User: What surface of the target does this antibody Fv cover? The target is a sulfurtransferase from Gammaproteobacteria, possibly a single domain of it.

Target sequence: MNPARRITWPRDADGFLLDWHDWNESCAELLASEEHLVLTPAHHEILLMLRAYYARHAHSPAMRALVSLTRRELGPDKGRSIYLLQLFPGSPARLASKIAGLPKPEHCL

Starting design: VH: QVQLKESGPGLVAPSQSLSITCTVSGFSLTSYVVNWIRQPPGKGLEWLGMITSAGNKGYNSALKSRLSITKDNSKSQVFLKMNSLQTDDTARYYCARLDYLGDVLLGLGYWGQGTLVTVSA VL: DIQMTQTTSSLSASLGDRVTISCRASHDIDDELNWYQQKPDGTLKLLIYYADNLYSGVPSRFSGSGSGTDYSLTISNLEQEDVATYFCQQTDSSPWTFGGGTKLEIK

The predicted pose of the binder on its target:
């Protein structure tokens, strides 16, 4: 009898996914549960937006850029710091990037 | 006039639980995020966590196993509970409102006066 | 956790002086840095948000600067009412963390 294979995702010391290509909905749910979050459709649209951004730019947006990106992609009602904080309490840019399986937000030079 | 006021037990024995109430006025808990912060005597400030207007919670990970933040919107009250107290939990406990303007977070614009909690045998 | 360091714990200055209080983050915090004033009676007030933006009602003699890991609060034309302890705070990463504080006195 073969035991069920356990799926694991390699992470760095801060719990960030090491290879962003390994990410899927099960990975997102695990990462969110560690942060005491239950993902809703509103969370998912932010996560997918971030992953599309990362695919184009090869870095995760910091908070100011995240707000601007959200306003451009999802409109002015959602492109607000308070909207993002409601979904990702504490530090929205860092928390959303982590749950999206992306590296920590980068500061532009 | 925006006001927050903490009410707590004053003195608590080790291993017991702490309960503090933050009563707010001049704004609705359905519109603003409330944070909890503590300050040990003669020391700096430590963020404990927050409860959002929708009721979502974020906790300081170092303390999250012992913390619970809840609220009652109709009573304009936010509650902090902390279990398994030790003497190094002695501090002044503050609640504070997170301010924002449009798409910008402004920080903790309004603070209560704080309530001293002493953990002593 | 991001550690916030204010290496100067106490500072003495004269009325009318310009003083600068420093704050260093252990990691880049992308200007997600606030400054607070705690008066001797314990009252806390927000002064500066996002490194260099003046909060409503705060006198213009207060200003913030810095980026990355190094930040400063400057008080120009020091007044008696500025006697307080000043704390920096980062909001880039949970938990939100504060510096140890800098106590300002008028000599």
């Amino acid at each position: 009898m073969n035991p069920a294979r356990r799926i694991t995702w390699p992470r760095d010391a801060d719990g960030f996914l090491l290879d962003w290509h390994d990410w899927n909905e099960s990975c997102a749910e695990l990462l969110a549960s560690e942060e005491h979050l239950v993902l809703t459709p509103a969370h998912h649209e932010i996560l997918l937006m971030l992953r599309a951004y990362y695919a184009r730019h090869a870095h995760s947006p910091a908070m100011r850029a995240l707000v601007s990106l959200t306003r451009r992609e999802l409109g002015p009602d959602k492109g607000r710091s308070i909207y993002l904080l409601q979904l990702f309490p504490g530090s929205p840019a860092r928390l959303a990037s982590k749950i999206a399986g992306l590296p920590k937000p980068e500061h532009c030079l | 006039q925006v006001q927050l006021k903490e009410s707590g037990p004053g003195l608590v024995a080790p291993s017991q639980s702490l309960s503090i109430t933050c009563t707010v006025s001049g704004f609705s808990l359905t519109s603003y995020v409330v944070n909890w912060i503590r300050q040990p005597p003669g020391k700096g400030l430590e963020w404990l966590g927050m409860i959002t207007s929708a009721g979502n919670k974020g906790y300081n990970s170092a303390l999250k196993s012992r913390l619970s933040i809840t609220k009652d919107n109709s009573k304009s009250q936010v509650f902090l509970k902390m279990n398994s107290l030790q003497t190094d939990d002695t501090a002044r406990y503050y609640c504070a409102r997170l301010d924002y303007l449009g798409d910008v977070l402004l920080g903790l614009g309004y603070w209560g006066q704080g309530t001293l909690v002493t953990v002593s045998a | 956790d991001i550690q916030m360091t204010q290496t100067t714990s106490s500072l003495s200055a004269s009325l009318g002086d310009r003083v600068t209080i420093s704050c260093r983050a252990s990691h880049d915090i992308d200007d997600e840095l606030n400054w607070y004033q705690q008066k001797p009676d314990g009252t806390l007030k927000l002064l500066i948000y996002y490194a260099d933006n003046l909060y409503s009602g705060v006198p213009s003699r207060f200003s913030g600067s810095g980026s990355g890991t190094d930040y400063s609060l400057t008080i120009s034309n020091l007044e008696q009412e500025d006697v307080a302890t000043y704390f920096c705070q980062q909001t880039d990463s949970s938990p939100w963390t504060f510096g140890g504080g800098t106590k300002l006195e008028i000599k």

Model: It covers a patch of helices and loops. The heavy chain (HC) lies over target S81, I82, L85, Q86 and P89, and reaches R71 and R80. The light chain (LC) meets target M63, R64, G90, S91, R94 and H107. Numbering runs sequentially along each chain, without an antibody scheme. All structures and binding effects here are predicted by computation, and none is measured.

User: The first round is HC V104L, in CDR-H3, where the valine only grazes target S81. What happens?

Model: The ranking is essentially unchanged, so the starting design stays. Leucine also just grazes S81, suggesting that extra hydrocarbon finds nothing to grip.

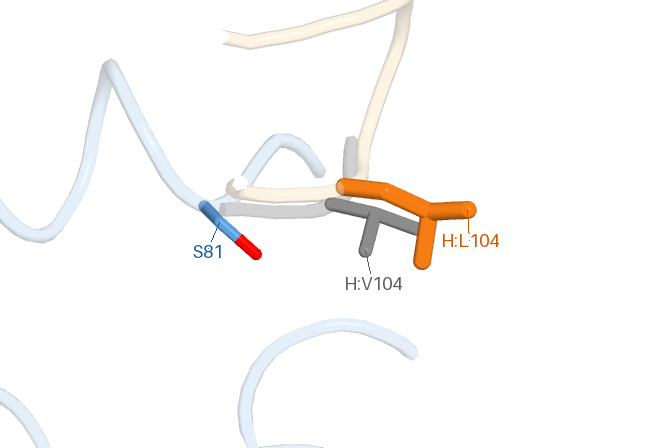
HC V104L beside target S81, with the old side chain gray, the new one orange and target residues blue. In every panel, a dashed line is a polar contact in that particular model; a bond that most other predictions lack is treated as absent in the text.

User: What about LC D92S in CDR-L3? The aspartate's backbone hydrogen-bonds to target S91.

Model: It ranks about level and is not kept. Serine makes the same bond, as one would expect of a contact that uses the main chain.

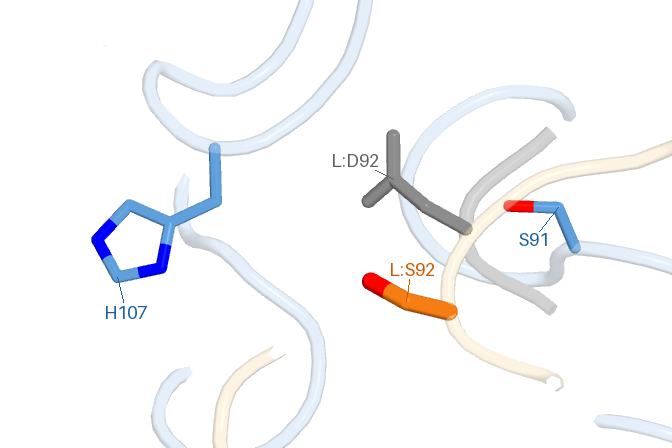
LC D92S with target S91 and H107.

User: The next round combines HC L105M and LC T91D. The leucine packs against target S81, I82 and L85, and the threonine's backbone bonds to target S91.

Model: The pair ranks far lower, and no reliable binding pose emerges. Methionine may fit the leucine's place poorly, or aspartate may bring a charge into a sheltered spot. With both changed together, neither can be singled out.

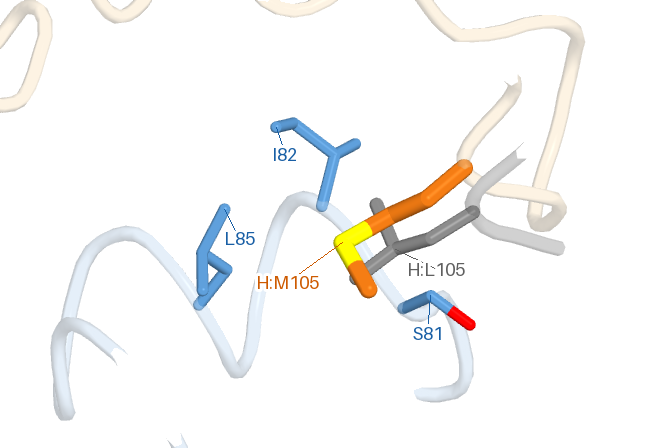
HC L105M with target S81, I82 and L85.

User: HC D103 forms a salt bridge with target R71, packs against R80 and bonds to S81 through its backbone. How does D103S fare?

Model: The ranking hardly moves, and aspartate stays. Serine retains only the packing against R80. The lost bonds seem to matter little here, perhaps because water competes for them.

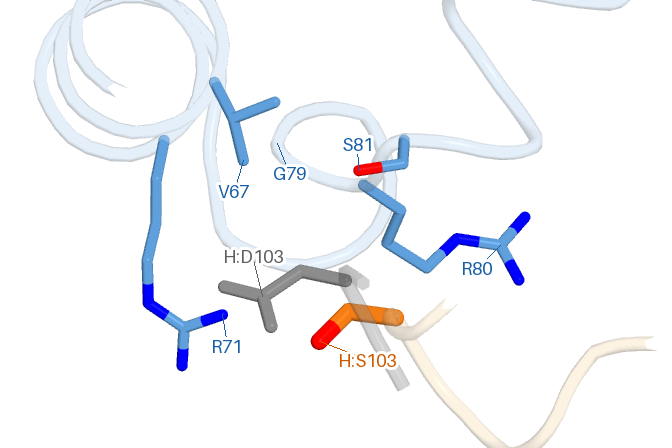
HC D103S with target V67, R71, G79, R80 and S81.

User: And LC Y50F in CDR-L2, where the tyrosine rests against target R64?

Model: It ranks much the same and is set aside. Phenylalanine rests against R64 too, so the hydroxyl appears dispensable.

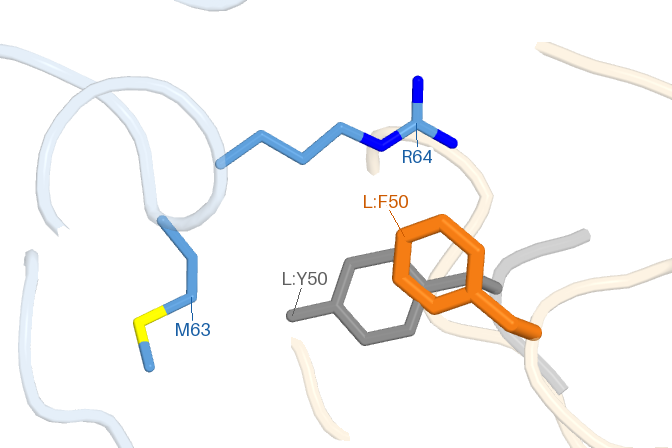
LC Y50F with target M63 and R64.

User: HC G58, in CDR-H2, hardly reaches target P89. What does G58A do?

Model: This mutation ranks higher and gives the best design so far. Alanine packs against P89. Its methyl group probably fills a small gap beside the nonpolar proline ring, and it may also make the backbone less flexible.

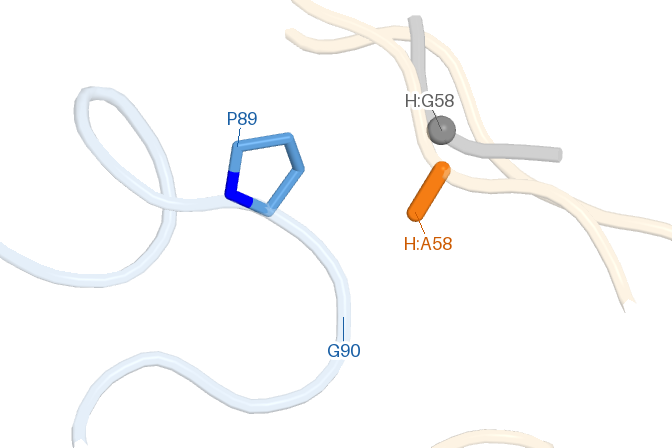
HC G58A with target P89 and G90.

User: With A58 carried forward, what about HC A54E? That alanine only brushes target Q86.

Model: It ranks neither higher nor lower, so alanine remains. Glutamate also only brushes Q86, and its charge presumably faces solvent.

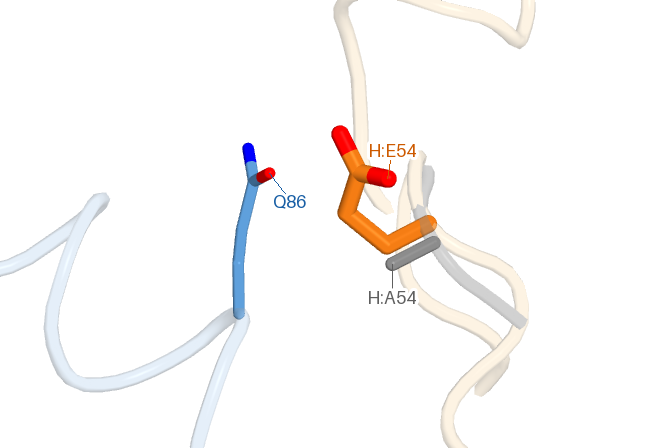
HC A54E beside target Q86.

User: HC T52, in the same loop, packs against target Q86 and P89. How does T52H come out?

Model: Far lower than the best design so far. The complex has no dependable predicted pose, so there are no new contacts to read. A plausible cause is that the histidine ring cannot fit where the compact threonine sits.

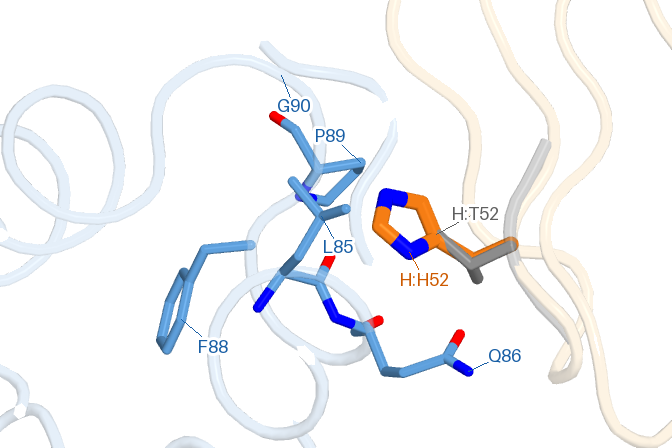
HC T52H laid onto the earlier design's pose, with target L85, Q86, F88, P89 and G90.

User: Back at LC Y50, which now just skims target R64, what is the effect of Y50D?

Model: The ranking holds steady, and tyrosine stays. Aspartate makes no lasting target contact despite the nearby arginine, while HC Y59 picks up packing against target H36. Together with Y50F, this suggests that the position contributes little.

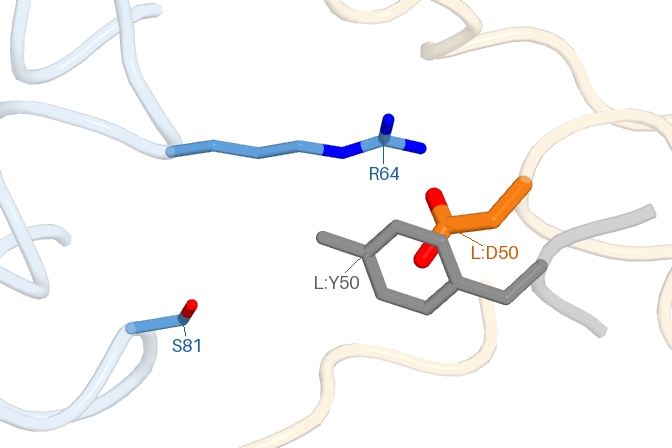
LC Y50D with target R64 and S81.

User: Now HC T52N and S53Y together. T52 packs against target Q86 and P89, and S53 hydrogen-bonds to Q86 through both backbone and side chain.

Model: This round ranks far lower, with no trustworthy pose. Asparagine lacks threonine's methyl group, and tyrosine is much bulkier than serine. Either could upset the fit around Q86, and the pairing leaves open which does.

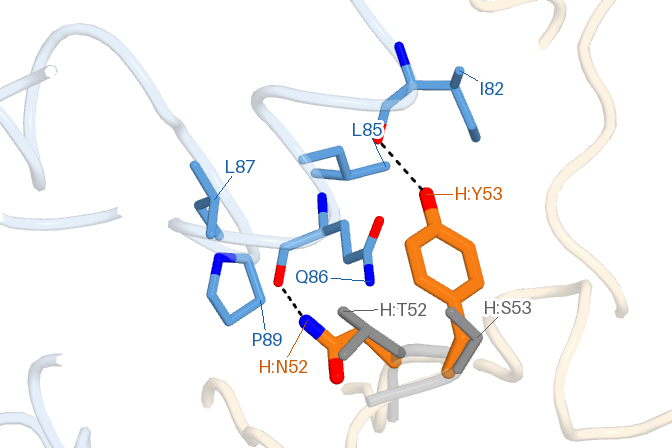
HC T52N and S53Y with target I82, L85, Q86, L87 and P89.

User: HC Y100, in CDR-H3, lies against target I82. What about Y100L?

Model: Leucine ranks lower and is dropped. It still touches I82, but HC L105 loses its own packing there. The broad aromatic ring may cover the isoleucine better and help hold the loop around it.

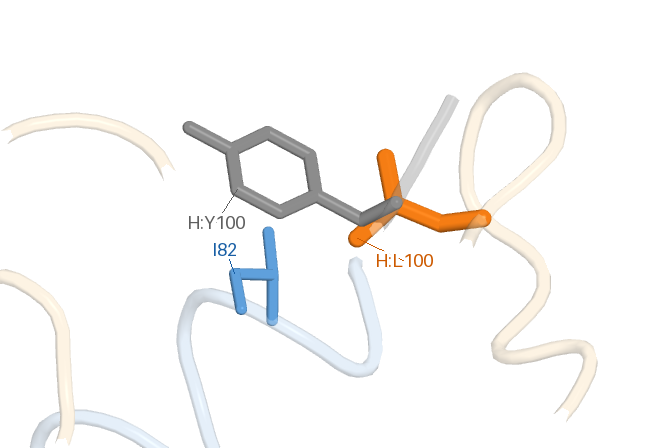
HC Y100L beside target I82.

User: HC G102 makes only glancing contact with target R80 and I82. How does G102D rank?

Model: Far higher, making it the best design so far. D102 forms a backbone-to-backbone hydrogen bond with target S81, and the HC L101 backbone bonds to S81 as well. LC D92 gains a salt bridge with target R94, and LC T91 recovers its backbone bond to target S91. Meanwhile HC S53 loses its backbone bond to target Q86, and HC D103 and L105 stop packing against target R80 and I82, respectively.

Replacing a flexible glycine probably settles the loop into a shape that suits S81. Negative charge may also help near R80, although D102 shows no salt bridge.

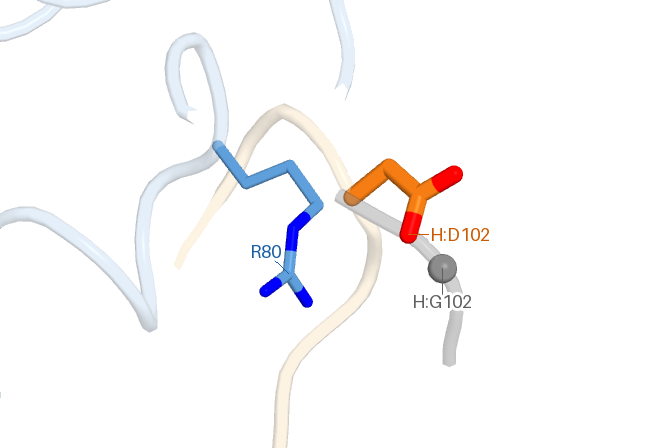
HC G102D beside target R80.

User: With D102 in place, what does HC N56I do? The asparagine hydrogen-bonds to the backbone of target Q86.

Model: It ranks lower, so asparagine stays. Isoleucine packs against target P89 but cannot make that bond. HC T52 loses its packing on P89, while it and HC A54 gain bonds to Q86. The rearrangement apparently fails to make up for the asparagine's amide.

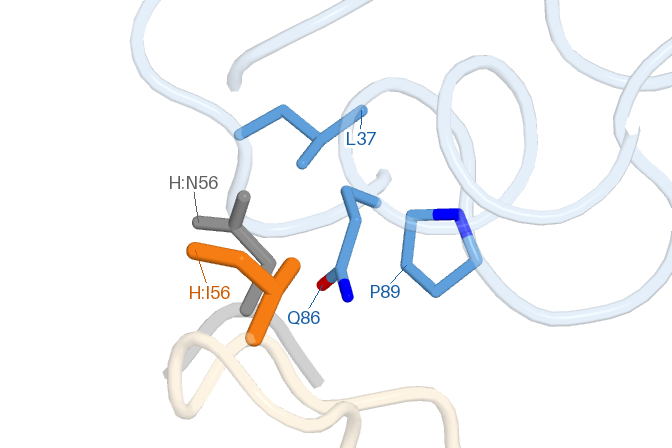
HC N56I with target L37, Q86 and P89.

User: HC V104 now bonds to target S81 through its backbone. What happens with V104T?

Model: Threonine ranks higher and joins the best design so far. The backbone bond is unchanged, so the contacts do not explain the gain. Since leucine earlier added nothing, one possibility is that this spot prefers a polar group.

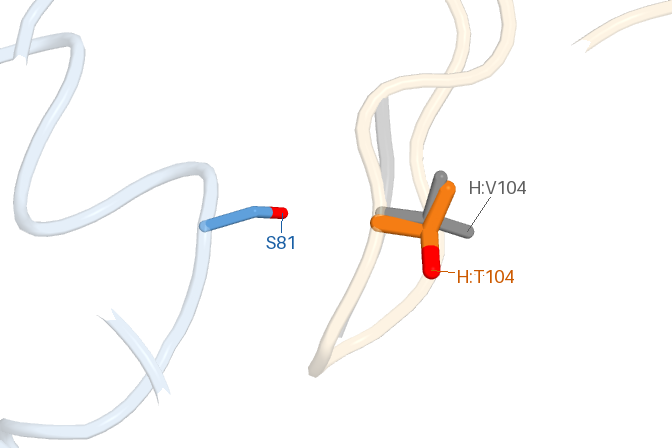
HC V104T beside target S81.

User: And LC T91I, where the threonine's backbone bonds to target S91?

Model: There is no real change in rank, and threonine stays. Isoleucine keeps the bond, though HC N56 loses packing against target P89. The hydroxyl seems unnecessary, but that does not tell us whether the earlier aspartate was tolerated.

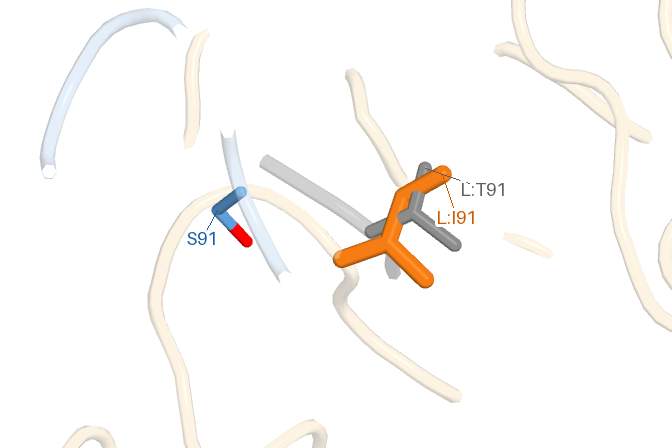
LC T91I beside target S91.

User: This round pairs HC L101T with HC T104D. Both existing residues bond to target S81 through their backbones.

Model: Together they rank higher, and both are carried forward. The backbone bonds persist, D104 forms a salt bridge with target R64, and HC D103 regains its bridge with target R71. A more acidic loop plausibly complements these arginines, though the gain cannot be divided between the mutations.

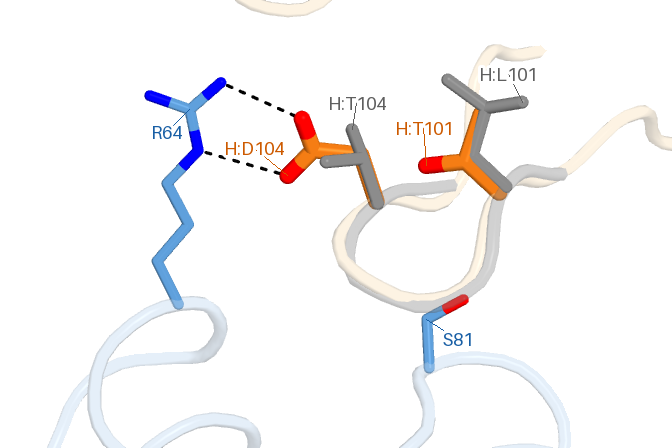
HC L101T and T104D with target R64 and S81.

User: What about HC T52Y? The threonine still packs against target Q86 and P89.

Model: The design ranks far lower. Tyrosine packs against target I82 and Q86 and hydrogen-bonds to Q86 and the I82 backbone, while LC D30 and D31 gain contacts with target H107. However, HC V33 comes off target L85, and HC M50 comes off both L85 and P89. As with histidine, the ring seems too large, and its new bonds apparently cannot repay the lost nonpolar packing.

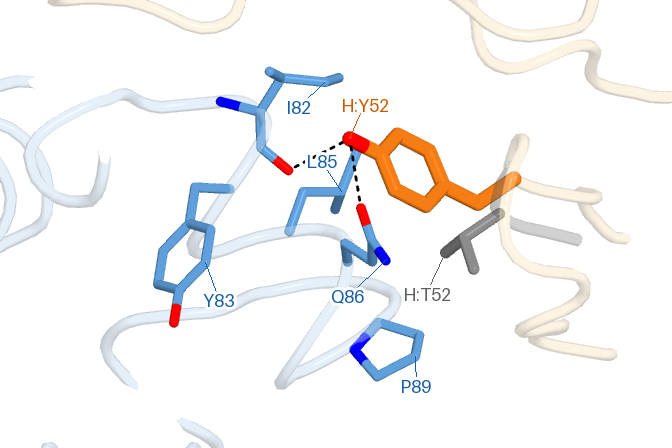
HC T52Y with target I82, Y83, L85, Q86 and P89.

User: How do LC N53D and LC S93V fare together? N53, in CDR-L2, scarcely touches target R64, and the S93 backbone bonds to target S91.

Model: They rank on a par with the best design so far, and neither is kept. D53 forms a salt bridge with R64, and valine preserves the backbone bond. The bridge may add little because HC D104 already pairs with R64, or the mutations may offset each other.

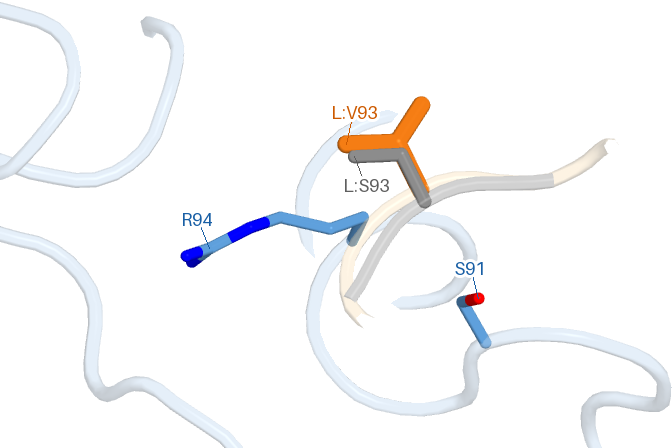
LC S93V with target S91 and R94.

User: Which design is best overall?

Model: It is the one carrying HC G58A, L101T, G102D and V104D, the last reached by way of threonine, with the LC unchanged. It ranks far higher than the start, and its interface is predicted with confidence.

Final design: VH: QVQLKESGPGLVAPSQSLSITCTVSGFSLTSYVVNWIRQPPGKGLEWLGMITSAGNKAYNSALKSRLSITKDNSKSQVFLKMNSLQTDDTARYYCARLDYTDDDLLGLGYWGQGTLVTVSA VL: DIQMTQTTSSLSASLGDRVTISCRASHDIDDELNWYQQKPDGTLKLLIYYADNLYSGVPSRFSGSGSGTDYSLTISNLEQEDVATYFCQQTDSSPWTFGGGTKLEIK

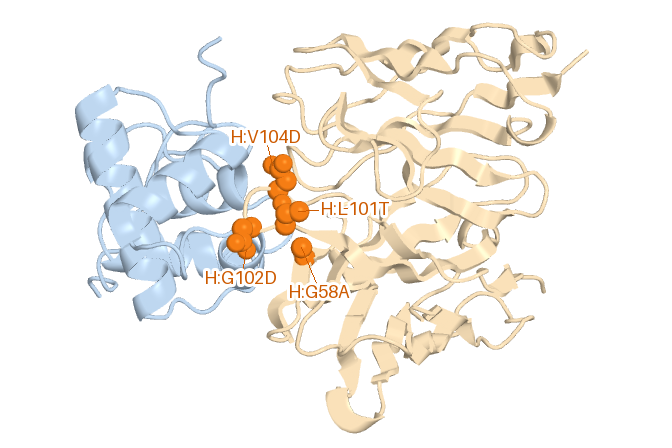
The whole final complex, with the target pale blue, the binder pale orange and side chains that differ from the start as orange spheres.

User: So what does this target want from a binder?

Model: The predictions favor close nonpolar packing over target L85 and P89, supplied by HC V33, M50, T52 and a small alanine at 58. Beside it, target Q86 takes hydrogen bonds from the compact polar side chains of HC S53 and N56, and target I82 is better served by aromatic HC Y100 than by leucine.

In CDR-H3, they favor a polar, acidic stretch at HC 101 to 104 that offers its backbone to target S81 and aspartates to the surrounding arginines, with L105 packing against target M63, S81 and L85. Aspartate in place of glycine at HC 102 brings the clearest predicted gain. LC 91 to 94 hold target S91 through their backbones, which probably explains the tolerance for several side-chain swaps there, while LC W96 contacts target G90 and S91.

The predictions disfavor rings at HC 52, isoleucine at HC 56, and the pairings of HC T52N with S53Y and HC L105M with LC T91D. Simply placing an acid near an arginine, as at LC 50 or 53, shows no predicted benefit, and extra contacts are a poor trade when they displace the packing on L85 and P89.